A glutamate sat amid the leucines and phenylalanines of the target, a holin, placing a charge and several polar neighbours in an otherwise greasy helical surface. Facing it was a 63-residue minibinder, making contact through two helices.

Target sequence: MKKKLKHFFLETKTGKWIMKSLAVLNTLEGVIHLVVAGVGAWGLIDIQAYDIRAWTPVVENFIFGIFSILTGYALGSTGHHHG

Starting binder: SLIPFIYSILQINANMLKIVLPVIKEAKEDGGDDDDDDVIKLLEIQIEHLEEVLEKLKRAMAA

Structures and outcomes alike were computed, not measured, with each effect coming from a comparison of predicted interfaces. Every substitution was made in the binder's best version so far, the incumbent.

## Trial 1: L10Y and H49N

The pair L10Y and H49N outperformed the starting design in the predictions and became the incumbent. On binder helix 1, Y10 kept leucine's contact with target E29 and added a hydrogen bond to target H33. On helix 2, N49 still touched target F64 but gave up histidine's contact with H33 and its bonds to target E29 and S68. Neither substitution could be credited alone.

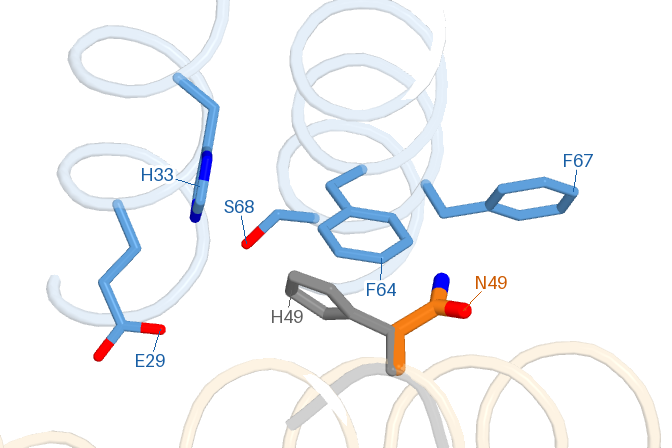
H49N, old side chain gray and new orange, with target E29, H33, F64 and S68 in blue. Dashes in these pictures mark polar contacts in a single prediction; the description keeps to bonds found in a majority of the models.

## Trial 2: I19L and V20L

I'd call I19L with V20L neutral for predicted binding, so the incumbent stayed. Binder position 19 lay against target F9 either way, while L20 reached beyond target M19 to F9 and L22. The extra hydrophobic contact brought no evident benefit.

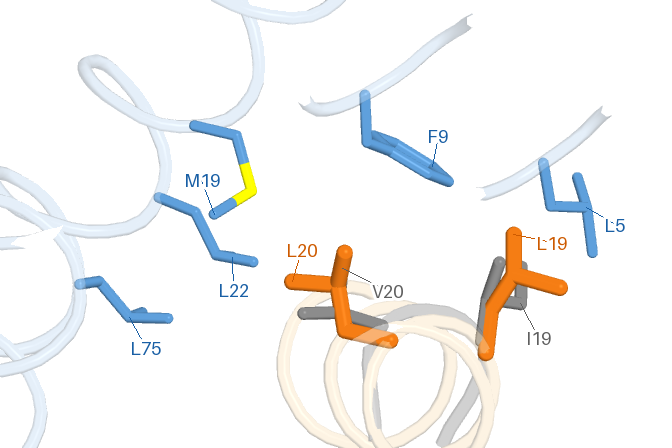
V20L and I19L with target F9, M19 and L22.

## Trial 3: V23A, D30E and G31E

Modeling suggested that, with V23A, D30E and G31E, the binder gained affinity, and all three helix 1 changes were kept. The smaller A23 lost target L10 but retained L5, K6 and F9. Binder E30 preserved the salt bridge to K6 and also lay against it, while E31 only grazed target H82. Perhaps less bulk and a longer acid let the helix settle around that lysine.

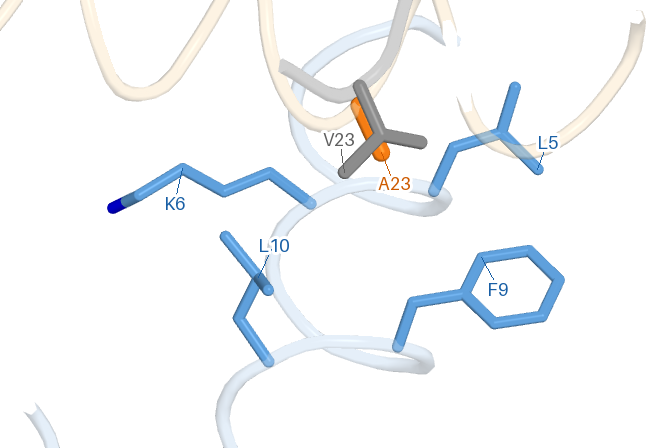
V23A with target L5, K6, F9 and L10.

## Trial 4: M16I, Q46V and N49A

The predicted affinity of the M16I, Q46V and N49A variant came out far behind the incumbent's. Previously, binder M16 had touched target F9 and L22, N49 had touched target F64, and Q46 had hydrogen-bonded to target N26 and S68. Valine's side chain cannot make those bonds, but the variant could not be placed reliably, leaving its contacts unknown.

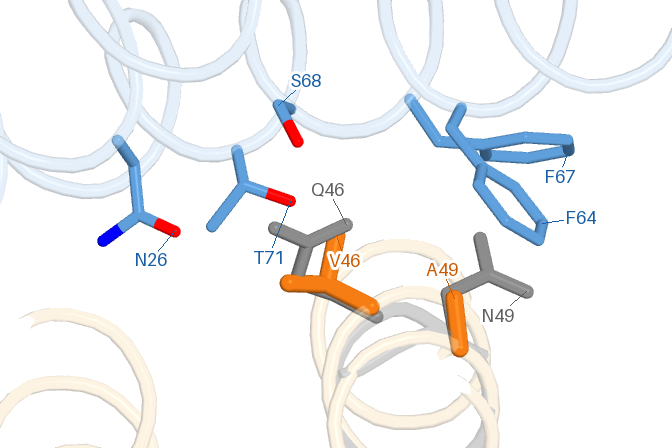
Q46V and N49A laid onto the earlier design's pose, with target N26, F64 and S68.

## Trial 5: E30D and Q46K

Honestly, the E30D and Q46K mutant looked like a big step backward in the model. Binder D30 kept the salt bridge to target K6. K46 held on to target S68 but traded the bond to target N26 for a salt bridge with E29. That pairing may not have repaid the cost of pulling a charge out of water.

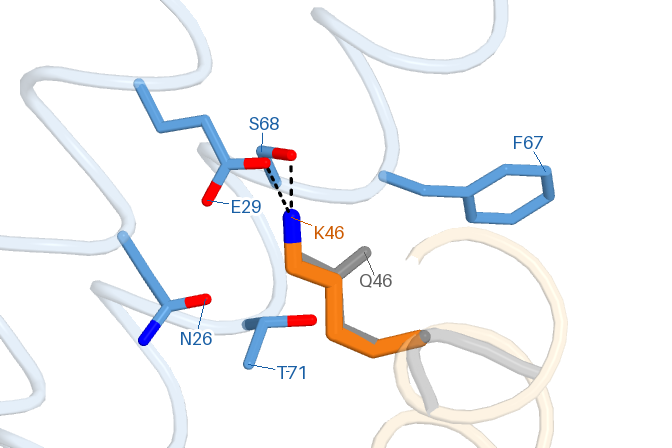
Q46K with target N26, E29 and S68.

## Trial 6: Y10L, E30D and Q46K

The computed affinity conferred by Y10L, E30D and Q46K trailed the incumbent's. Binder K46 again exchanged target N26 for E29, D30 stayed paired with target K6, and L10 lost the bond to target H33. The contacts did not clearly explain why this loss was milder than the previous one.

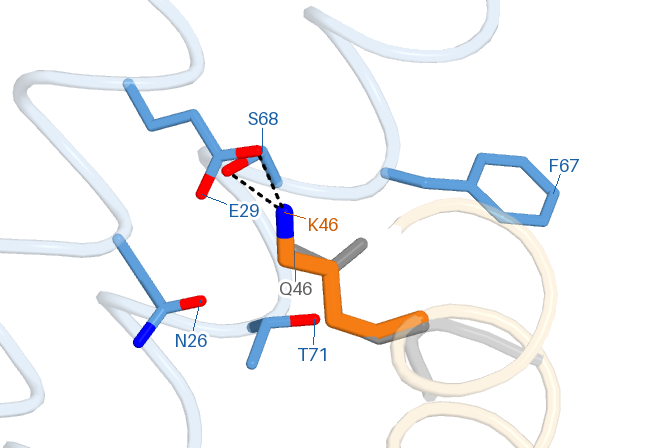
Q46K with target N26, E29, S68 and T71.

## Trial 7: E26D, L43Y and I45M

The set E26D, L43Y and I45M underperformed the incumbent in the predictions. Shortening binder E26 nearly detached it from target K2, K3 and K6. Y43 made fuller contact with target T71, A74 and L75 than leucine had, and M45 stayed on target F67. Lost reach toward the lysines was one plausible cause.

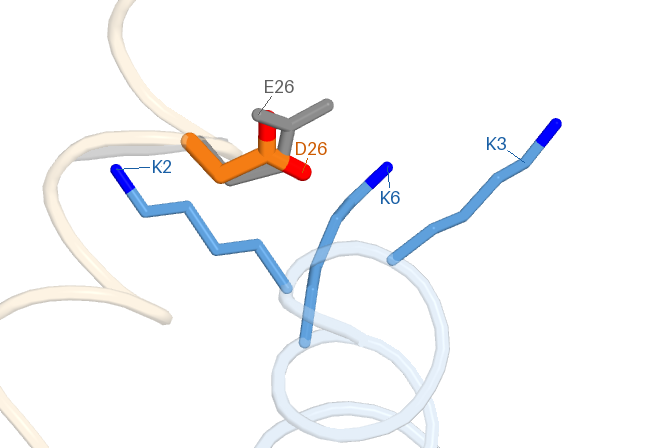
E26D with target K2, K3 and K6.

## Trial 8: E31D and Q46H

I'd call E31D with Q46H a loser for predicted binding. Binder position 31 remained peripheral, while H46 kept the bonds to target N26 and S68 and added contact with F64 and F67. Those contacts did not explain the loss, though a rigid ring might fit less comfortably than glutamine.

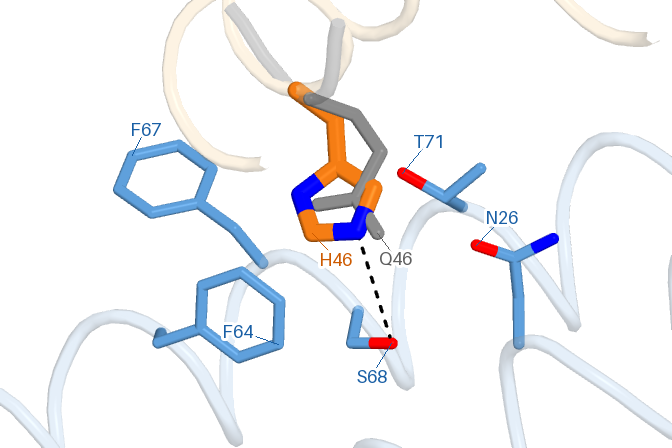
Q46H with target N26, F64, F67 and S68.

## Trial 9: P22V and Q46D

Modeling suggested that, with P22V and Q46D, the binder lost a great deal of affinity. V22 sat more firmly against target L5 than proline had, but D46 lost both hydrogen bonds and kept only target T71. Aspartate was probably too short, and its charge may have been unwelcome near target E29.

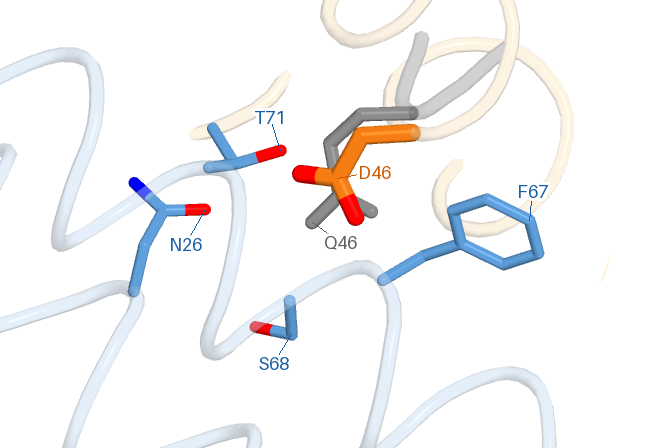
Q46D with target N26, S68 and T71.

## Trial 10: Q46N and K58E

The modelled affinity of the Q46N and K58E variant came out behind the incumbent's. Binder N46, one carbon shorter than glutamine, still bonded to target N26 but missed S68. Position 58 had no lasting target contact in either form, making the shortened amide the likelier cause.

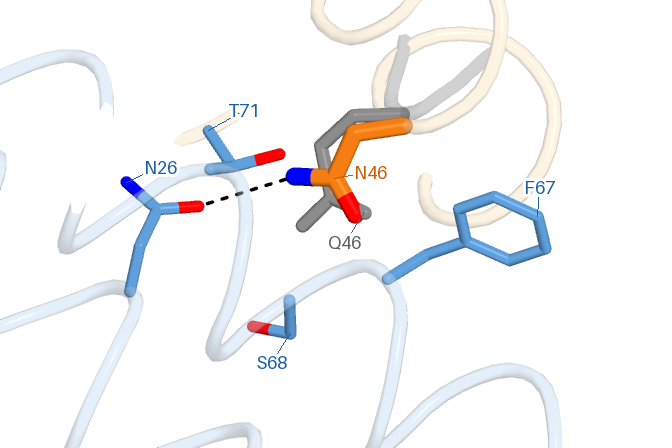
Q46N with target N26, S68 and T71.

## Trial 11: I24V and L43A

The I24V and L43A mutant looked like a major setback in the predictions. Binder position 24 lost its faint contact with target M19 and L75, and position 43, which had brushed target T71 and L75, now brushed only T71. Such marginal contacts hardly explained the drop; the larger side chains may have supported the binder's own fold.

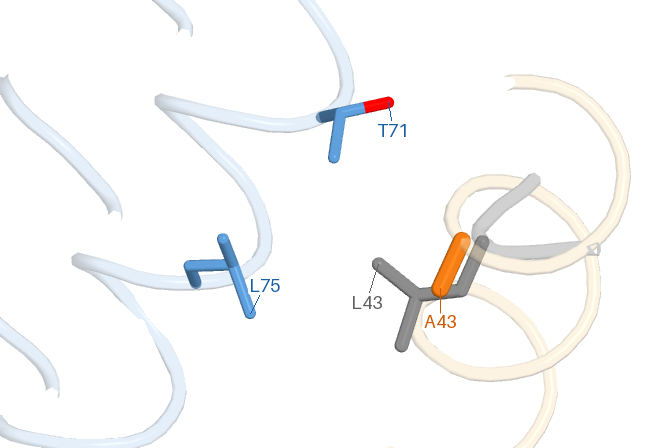
L43A with target T71 and L75.

## Trial 12: D33Y and V53F

The predicted affinity conferred by D33Y and V53F exceeded the incumbent's, and both were carried forward. Where binder V53 had reached only target F64, the larger aromatic ring also met target H33, and binder Y10 and L50 joined it on F64. Binder position 33, in the loop, made no stable target contact before or after, so F53 seemed the likelier contributor.

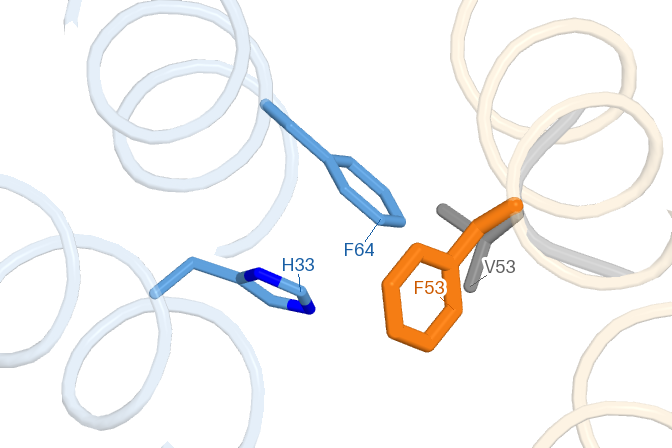
V53F with target H33 and F64.

## Trial 13: Y10N, I19L and L43I

The set Y10N, I19L and L43I roughly matched the incumbent in the model and was not kept. Binder L19 and I43 preserved their predecessors' contacts, but N10 lost target H33 and F64 and only skimmed E29. Tyrosine's hydrogen bond therefore appeared dispensable, at least in this combination.

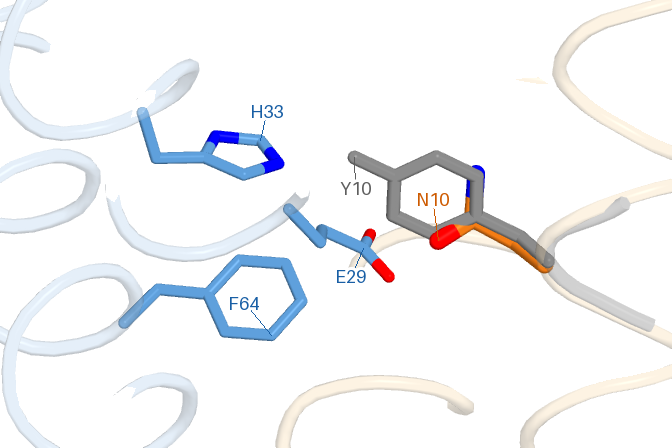
Y10N with target E29, H33 and F64.

## Trial 14: Y10L, A23V and N49H

I'd call Y10L, A23V and N49H, three returns to starting residues, a heavy loss for predicted binding. Binder L10 let go of target H33 and F64, V23 regained target L10, and H49 regained H33 and a bond to target E29. Binder L17 also slipped off target T71 and L75, hinting that the restored bulk unsettled the fit.

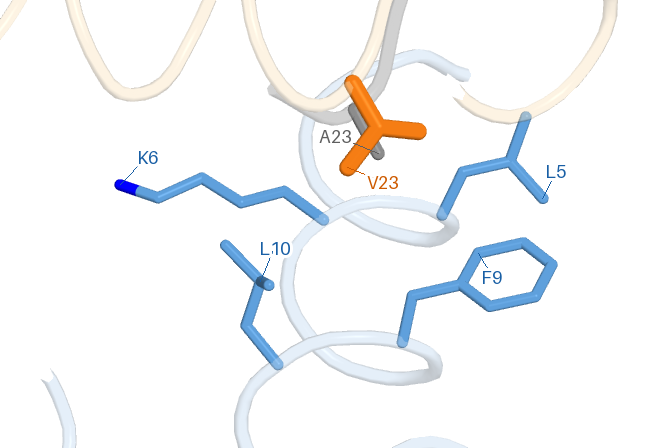
A23V with target L5, K6, F9 and L10.

## Trial 15: L17N and Q46N

Modeling suggested that, with L17N and Q46N, affinity fell sharply. Binder L17 had rested against target L22, T71 and L75, whereas N17 made only glancing contacts, and N46 again missed target S68. A polar amide on that largely greasy patch probably compounded the missing bond.

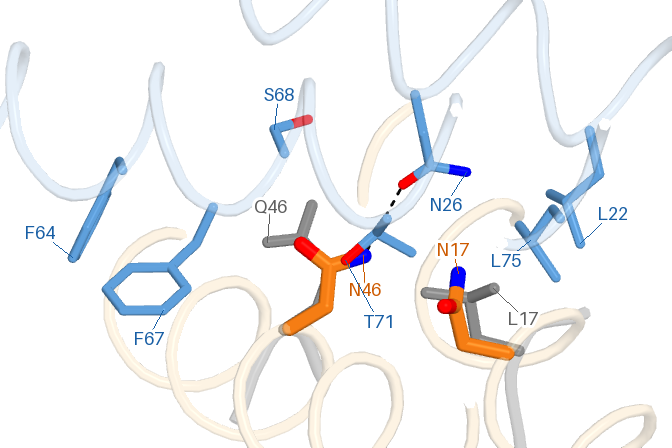
Q46N and L17N with target L22, N26, S68, T71 and L75.

## Trial 16: Y10L, N49H and F53Q

The computed affinity of the Y10L, N49H and F53Q variant came out behind the incumbent's. Binder Q53 stayed on target F64 and bonded to E29 and H33, while H49 added target F67. But binder positions 10 and 50 both left F64, and position 10 lost H33 too. The new bonds apparently could not replace the packing around those rings.

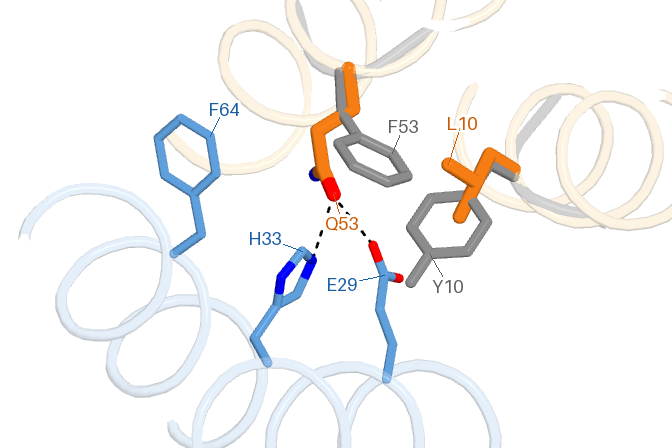
F53Q and Y10L with target E29, H33 and F64.

## Trial 17: I24H and Q46N

Honestly, the I24H and Q46N mutant looked like a large step backward in the model. Binder H24 kept isoleucine's contact with target T78 and added a hydrogen bond, but N46 lacked the bond to target S68. Binder L17 also lost target T71 and L75, suggesting a wider disturbance.

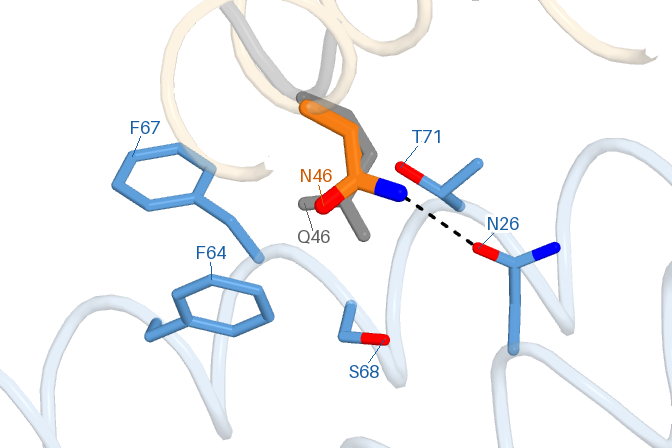
Q46N with target N26, S68 and T71.

The best design came from trial 12 and ranked far above the start, with a confidently predicted interface. It carried L10Y, V23A, D30E, G31E, D33Y, H49N and V53F.

Final binder: SLIPFIYSIYQINANMLKIVLPAIKEAKEEEGYDDDDDVIKLLEIQIENLEEFLEKLKRAMAA

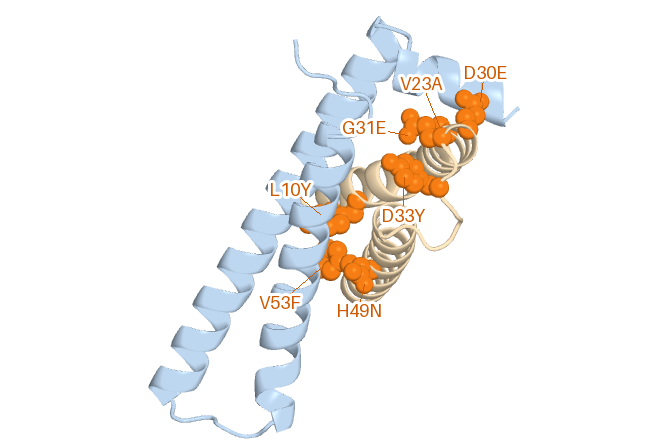
The final complex, target pale blue and binder pale orange, with side chains changed from the start as orange spheres.

For this holin, the predictions favored neutral amides at the polar centre: binder N13 bonding to target N26 and E29, and binder Q46 bridging target N26 and S68. Every variant replacing Q46, whether with a shorter, charged, aromatic or greasy residue, fared worse, though each carried other substitutions.

Around that centre, they favored hydrophobic side chains at binder positions 16, 17, 19 and 20 against target F9, M19 and L22, and at 42 and 45 against target F67. At one end, the preferred combination put aromatic F53 and Y10, with the smaller N49, around target H33 and F64, although Y10 seemed negotiable. At the other, a small A23 and long acids at 26 and 30 faced the target's lysines. The models argued against trimming binder positions 24 and 43 together, making 17 or 24 polar, or giving up packing merely to add a hydrogen bond.